Target, an anti-sigma factor antagonist from Pseudomonadota (possibly one domain of it): MNIDVDRRDEAIVATVQAPRLDAAQASAFRTALLDVVKDGPTARLVLDLQAVKMIDSSGLGVLVSVLKSMGGRGSIAIAGASAAVQGVFKLTRLDRVFPLHDSVAAALAA

Starting binder, a nanobody: QVQLQESGGGLVQAGGSLRLSCAASGSVTNIKIAGWYRQAPGKQREFVAISVGDDTLEAGSVKGRFTISRDNAKNTVYLQMNSLEPEDTAVYYCNVVWGMQQYWGQGTQVTVSA

Computed backbone of the complex, before any changes:
Amino acid sequence: MNIDVDRRDEAIVATVQAPRLDAAQASAFRTALLDVVKDGPTARLVLDLQAVKMIDSSGLGVLVSVLKSMGGRGSIAIAGASAAVQGVFKLTRLDRVFPLHDSVAAALAA
Amino acid sequence: QVQLQESGGGLVQAGGSLRLSCAASGSVTNIKIAGWYRQAPGKQREFVAISVGDDTLEAGSVKGRFTISRDNAKNTVYLQMNSLEPEDTAVYYCNVVWGMQQYWGQGTQVTVSA
């Protein structure tokens, strides 16, 4: 899975370059994100989903498991998600666990 | 279409345990997303736990004490509550996401006495 990583002092910005985060992608997505956060489990992860067109329960499960691996001091914020993808977070009420922002800049300013 | 029925609530002393059940009926099969929420008198409904596929997450206030699980063969969602405290007193609601809709039970009362 292609994830572009920009490591900053206070946050890690990860841009997912895959159009779908579903069951077929879940194993690769999990492995890639765990690698992103392995050196800084207390870090703030900003996940840029601007290229993602679709996410299902398998993709959401990956986010849940990665957040859990970061312990109580890590966090994951979502940036740039389409209205369709935002709707999935809201339908599942995971927008209360993973804050949604219109852009990476907005997520970093929060 | 989908009906949810919570059970297992009641009165328990602090330090005790309860297991809540949420049985789903109707046209539902293979639940992938389900959760538990609670509402104390005068407060807003708050997140307790969620199950997403094989992954689970519990709210920080109940982490280590409460565990969510599912039995898809029985279309049932569970909340095991250990080390209960008076602050856990609330009506507990299960939530299931199915067919692009949310479904809620009518709730079960949990009361924890000092």
């Amino acid at each position: 899975m292609n994830i572009d990583v920009d490591r900053r002092d206070e946050a890690i910005v990860a841009t997912v370059q895959a159009p779908r985060l579903d069951a077929a992608q879940a194993s690769a997505f999990r492995t890639a994100l765990l690698d992103v956060v392995k050196d800084g489990p207390t870090a703030r992860l900003v996940l840029d989903l601007q290229a993602v067109k679709m996410i299902d329960s398998s993709g959401l499960g990956v986010l849940v498991s990665v957040l859990k691996s970061m312990g109580g001091r890590g966090s994951i914020a979502i940036a740039g998600a389409s209205a369709a993808v935002q709707g999935v977070f809201k339908l599942t009420r995971l927008d209360r666990v993973f804050p949604l922002h219109d852009s990476v800049a907005a997520a970093l300013a929060a | 279409q989908v009906q949810l029925q919570e059970s297992g609530g009641g009165l328990v002393q602090a330090g005790g345990s309860l297991r809540l059940s949420c049985a789903a009926s109707g046209s539902v099969t293979n639940i992938k997303i389900a959760g538990w929420y609670r509402q104390a008198p005068g407060k807003q409904r708050e997140f307790v736990a969620i199950s997403v596929g094989d992954d689970t997450l519990e709210a920080g206030s109940v982490k280590g004490r409460f565990t969510i699980s599912r039995d898809n063969a029985k279309n049932t969602v569970y909340l095991q509550m250990n080390s209960l405290e008076p602050e856990d007193t609330a009506v507990y609601y299960c939530n299931v996401v199915w067919g692009m809709q949310q479904y809620w039970g009518q709730g079960t009362q949990v009361t924890v006495s000092a």

The site was mostly helical, taking in the target's R30, the stretch from S57 to K68, and the region from L91 to V97, where R93 lay in a loop. The nanobody met the S57–K68 stretch mainly with CDR2, and L91 and R93 with CDR3 and framework residues. Numbering runs sequentially along each chain, without an antibody scheme.

All structures and binding effects here were computed, and only experiments could confirm them. Each step made replacements in the template, meaning the best design up to that point, and was compared with it.

In step 1, V52L came out behind in the prediction. The binder's V52, in CDR2, had rested against the target's S57, L60 and G61, whereas the leucine variant could not be placed reliably. A helical glycine lets a partner approach closely, and the longer leucine may have been a poor fit for that shallow surface.

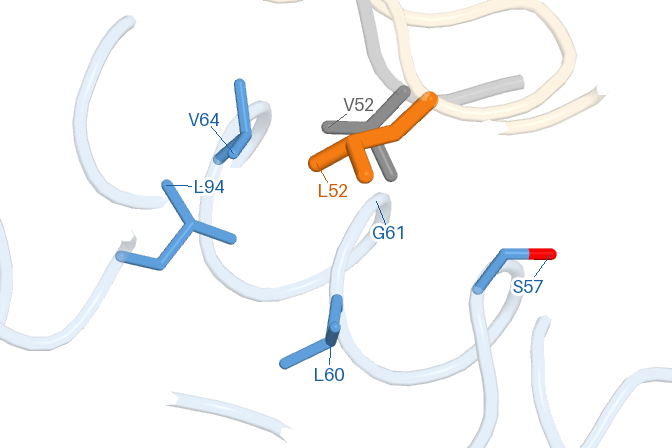
V52L beside the target's S57, L60, G61, V64 and L94, with the old side chain in gray, the new one in orange and target residues in blue. Throughout, dashed lines are the polar contacts of just the one model drawn; the text counts only contacts that most of the models share.

Q101T, in step 2, reduced predicted binding. This CDR3 position only grazed the target's L91, whether it held glutamine or the shorter, branched threonine. The contacts did not explain the loss.

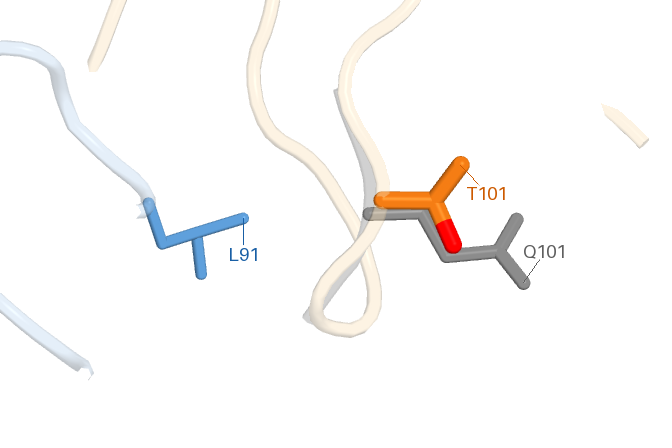
Q101T near the target's L91.

Step 3 tried Q101F, which was computed to be unfavorable. An aromatic ring might in principle have extended the glutamine's glancing contact with the target's L91, but no dependable model of the complex emerged. The cause remained unclear, and the starting design was still the template.

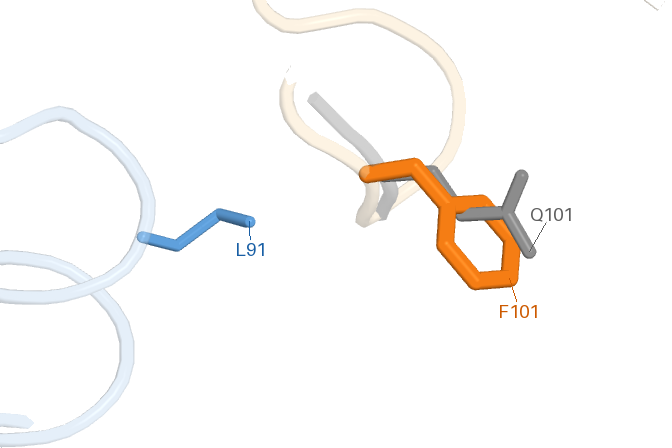
Q101F near the target's L91.

With V52I+L57K+V97I in step 4, predicted affinity decreased sharply. In the template, the binder's V52 had lain on the target's S57, L60 and G61, its L57 on the target's V97, and its own V97 on the target's L91. The variant enlarged both valines and put a charge in place of the leucine, and its binding position was uncertain. Crowding or the loss of a nonpolar contact could have contributed, but no single replacement could be blamed.

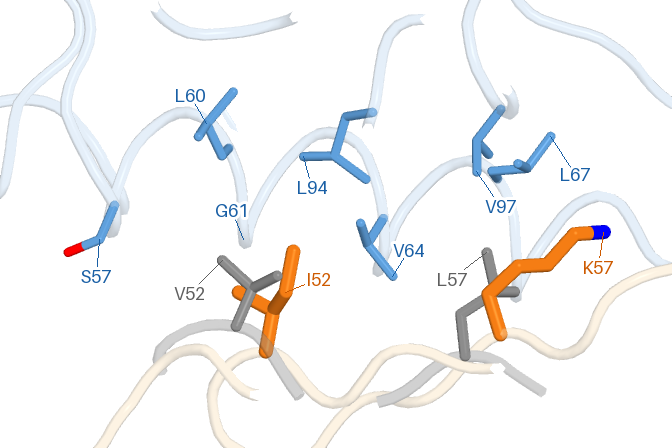
V52I and L57K with the target's S57, L60, G61, V64, L67, L94 and V97.

Step 5, G53L, gave a predicted gain. The CDR2 glycine had made no consistent contact, while leucine reached the target's S57 and S58. Small serines leave room for a neighboring side chain, so the leucine probably helped by covering unused surface next to the binder's V52. This design became the template.

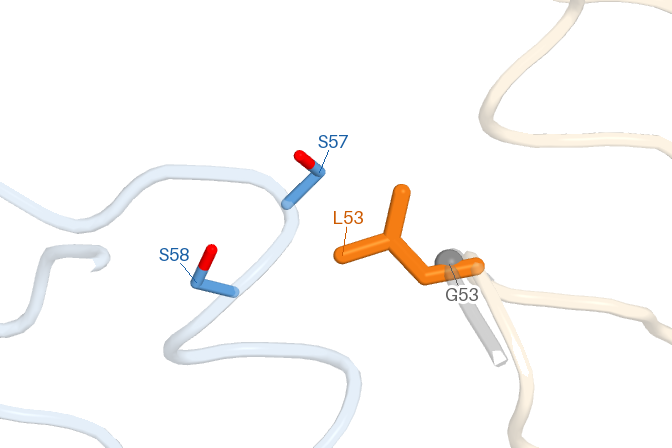
G53L beside the target's S57 and S58.

V52A+M100W+Q102L came out far behind in the prediction at step 6. The binder's V52 had covered the target's S57, L60, G61 and V64, and M100 had leaned on the target's L91. Q102 had donated hydrogen bonds to the backbone of the target's K90 and L91 while lying against L91 and R93. Alanine offered less surface, tryptophan needed more room and leucine could not form those bonds. With no trustworthy complex to inspect, their effects could not be separated.

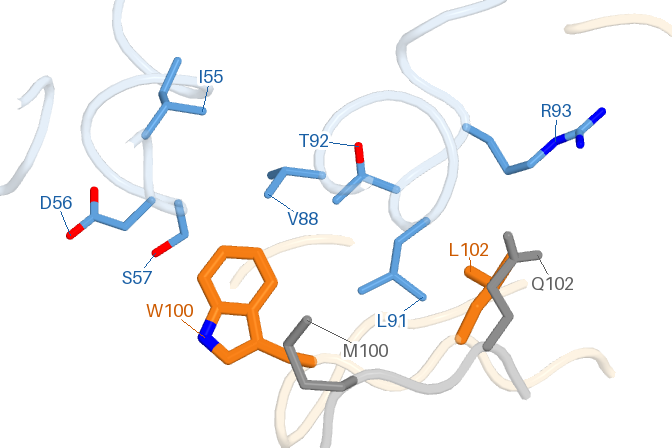
M100W and Q102L with the target's I55, D56, S57, V88, L91, T92 and R93.

Step 7 combined I50F+V97S+M100V, for a large predicted loss. All three binder positions had made nonpolar contacts, I50 with the target's L94, and V97 and M100 with its L91. The variant had no well-defined placement. A bulky ring at 50 or reduced cover over L91 might have disturbed the fit, although neither was tested alone.

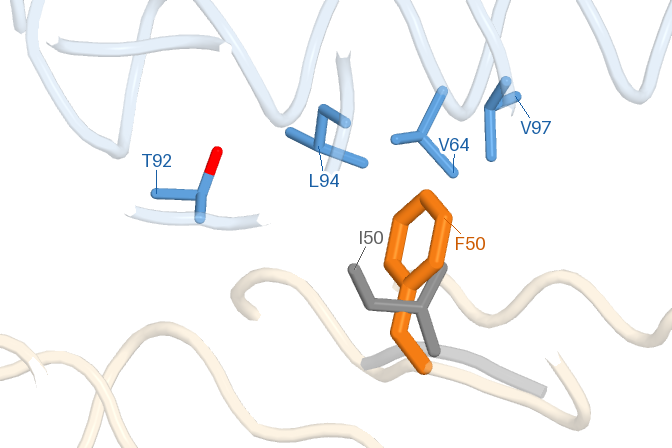
I50F among the target's V64, T92, L94 and V97.

In step 8, L57R strongly reduced predicted binding. The binder's L57 had sat against the target's K68 and V97, and the arginine variant could not be positioned with confidence. Arginine would bring a positive charge close to that lysine and offer a poorer partner to the valine. This was a plausible explanation, and it also fitted the result with L57K in step 4.

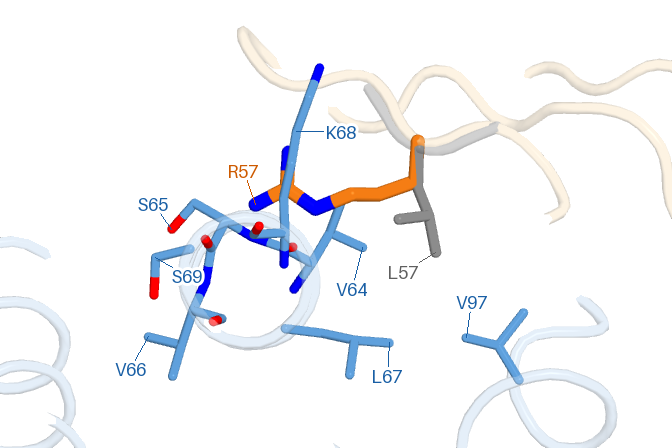
L57R, laid onto the earlier design's pose, with the target's V64, S65, V66, L67, K68, S69 and V97.

Predicted affinity increased with Q102S in step 9. The short serine gave up the glutamine's hydrogen bonds to the backbone of the target's K90 and L91, and only brushed L91 and R93. Meanwhile the binder's V97 gained a contact with the target's T92. A smaller residue may have let CDR3 settle more closely, so hydrogen bonds alone were a poor guide here. Q102S joined G53L in the template.

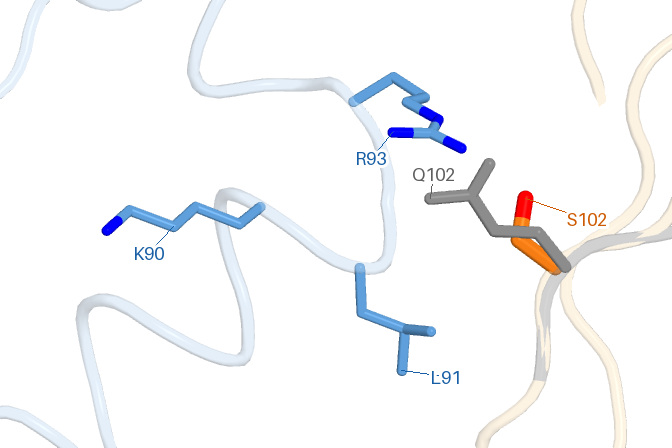
Q102S beside the target's K90, L91 and R93.

Step 10, W98Y, left predicted binding essentially unchanged. Neither aromatic side chain at this CDR3 position made lasting contact with the target, which probably explained the indifference. The template kept W98.

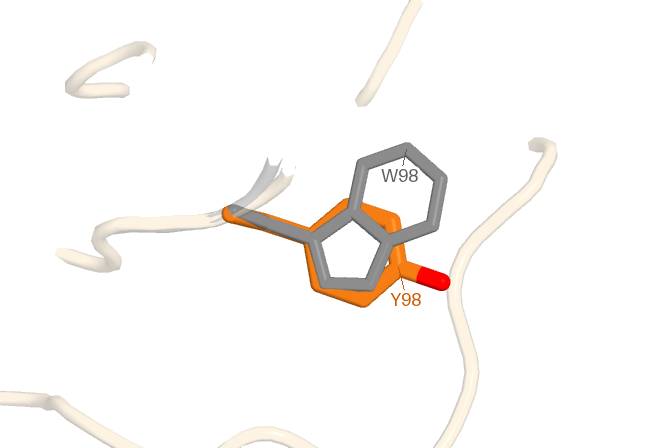
W98Y, with no target residue close enough to be drawn.

For I33V+G99R+Q101R in step 11, the prediction was about level with the template. In CDR1, valine kept the isoleucine's contact with the target's T92 but no longer reached S57. In CDR3, R99 stayed clear of the target, as the glycine had, and R101 merely skimmed the target's L91. The added charges seemed to be tolerated at the margin of the interface, but none of these replacements was kept.

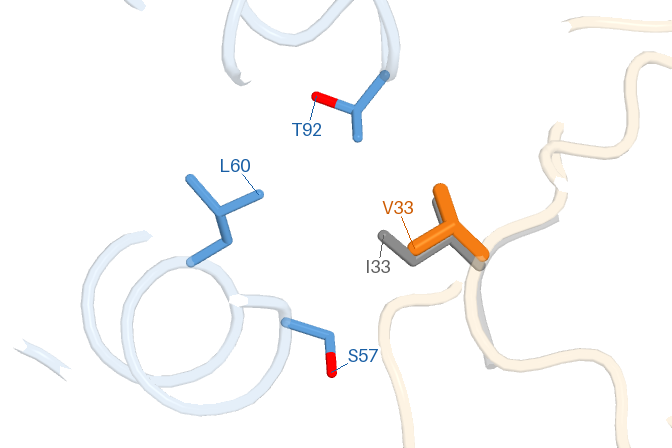
I33V with the target's S57, L60 and T92.

Step 12 introduced N95L+M100G+Q101T, and predicted binding was improved. At the base of CDR3, leucine lay against the target's R93, which the asparagine had hardly reached. G100 gave up most of the methionine's contact with the target's L91, and T101 remained peripheral. In the framework, the binder's Y37 gained a hydrogen bond to the backbone of the target's R93, and R45 gained a backbone hydrogen bond with the target's R96.

Leucine suits the hydrocarbon stem of an arginine, and glycine may have freed the loop to adjust, but the gain belonged to the set. Q101T had been a predicted loss alone in step 2, so it was either offset here or behaved differently in its new surroundings. All three were carried forward.

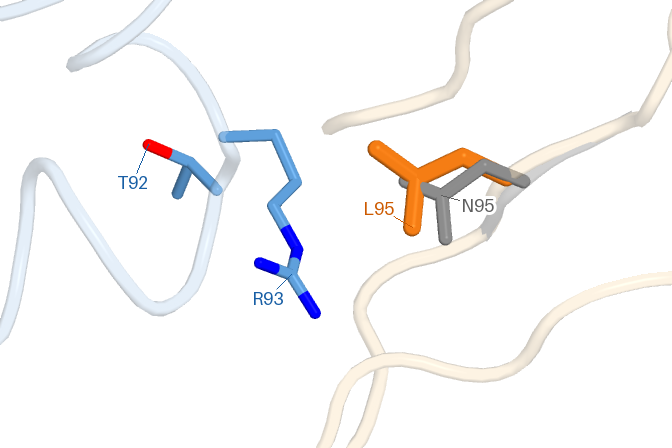
N95L beside the target's T92 and R93.

I33Y+L95S+V97S was computed to be unfavorable in step 13. The binder's Y33 added a hydrogen bond to the backbone of the target's S57 and reached L60, and the binder's I50 and V52 picked up the target's V97 and L94, respectively. However, S95 scarcely met the target's R93, and S97 exchanged nonpolar contact with the target's L91 and T92 for a hydrogen bond to the L91 backbone. The binder's Y37 lost its hold on R93, and R45 its bond to R96. The new contacts apparently did not make up for those losses.

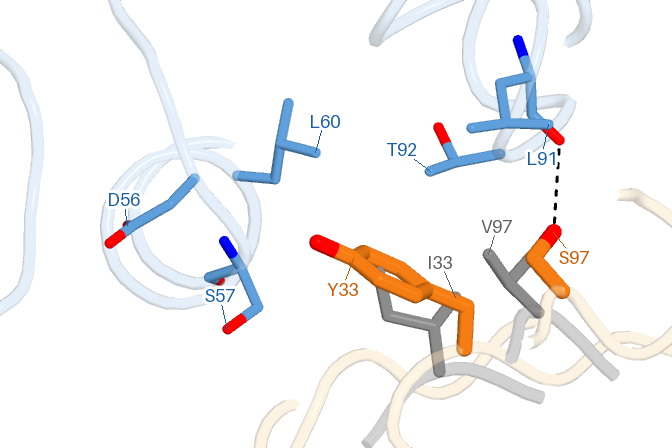
I33Y and V97S with the target's D56, S57, L60, L91 and T92.

Step 14, L57I, was a predicted loss. The binder's leucine now lay against the target's L67 and K68, and isoleucine kept both while adding V64, so the contacts did not account for the result. Branching nearer the backbone may have suited the position less well. Together with the lysine and arginine variants, this suggested that shape mattered here as well as nonpolar character.

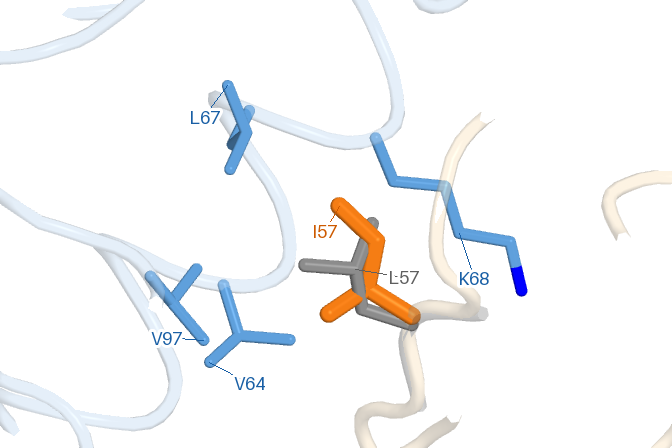
L57I with the target's V64, L67, K68 and V97.

With I33F+I50V+L95I in step 15, predicted affinity hardly moved. The binder's F33 kept the target's T92 but lost S57, V50 kept L94 and added V64, and I95 made only light contact with L91, T92 and R93. All three positions stayed hydrophobic, which may explain the tolerance, though opposing effects could also have cancelled. The template was retained.

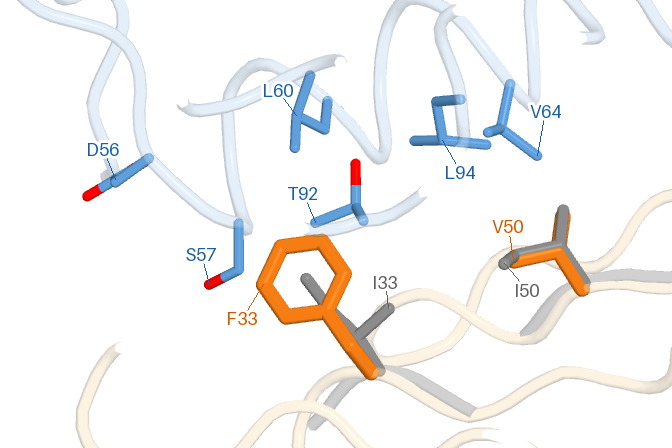
I33F and I50V with the target's D56, S57, L60, V64, T92 and L94.

In step 16, L95K was computed to be strongly unfavorable. Lysine formed a hydrogen bond to the backbone of the target's L91 but gave up the leucine's contact with R93. The bonds from the binder's Y37 and R45 to the target's R93 and R96 also disappeared, as they had in the variant carrying L95S. A positive charge beside R93 probably unsettled this part of the interface.

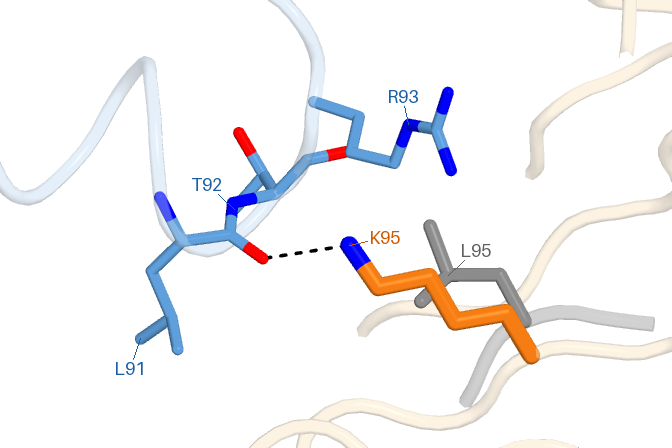
L95K beside the target's L91, T92 and R93.

The best design overall came from step 12 and carried G53L+N95L+M100G+Q101T+Q102S. It came out far ahead of the starting nanobody in the prediction, and its interface was modelled with confidence.

Final sequence: QVQLQESGGGLVQAGGSLRLSCAASGSVTNIKIAGWYRQAPGKQREFVAISVLDDTLEAGSVKGRFTISRDNAKNTVYLQMNSLEPEDTAVYYCLVVWGGTSYWGQGTQVTVSA

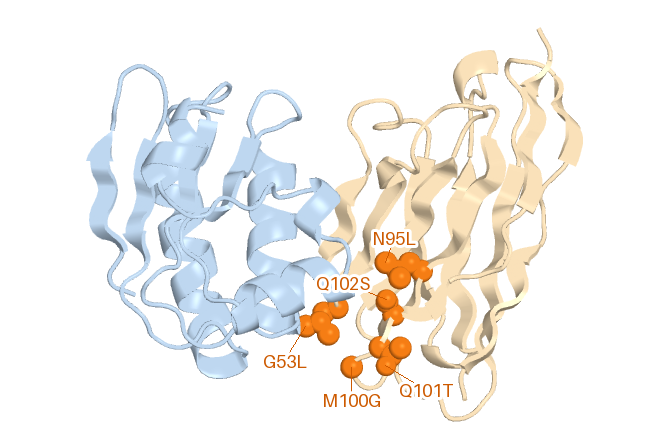
The whole final complex, with the target in pale blue, the binder in pale orange and the side chains that differ from the start as orange spheres.

Against the target's S57–K68 stretch, the predictions favored closely fitting aliphatic side chains in CDR2: valine at 52 over S57, L60 and G61, leucine at 53 over S57 and S58, and leucine at 57 against L67 and K68. The binder's D55 formed a salt bridge with the target's R30 and its T56 hydrogen-bonded to K68, although neither was varied.

Around the target's L91–V97 region, they favored leucine at binder position 95 against R93, valine at 97 on L91 and T92, and a small serine at 102. Framework residues completed this side, with the binder's Y37 and W104 on the target's R93, R45 on R96 and F47 on V97. Binder positions 33 and 50 accepted some other hydrophobic residues in combination, and position 98 accepted tyrosine.

The predictions argued most clearly against positive charges at binder positions 57 and 95, next to the target's K68 and R93. They also disfavored every variant that changed V52, isoleucine at 57, phenylalanine at 101, and a set that traded nonpolar contacts at 95 and 97 for serines.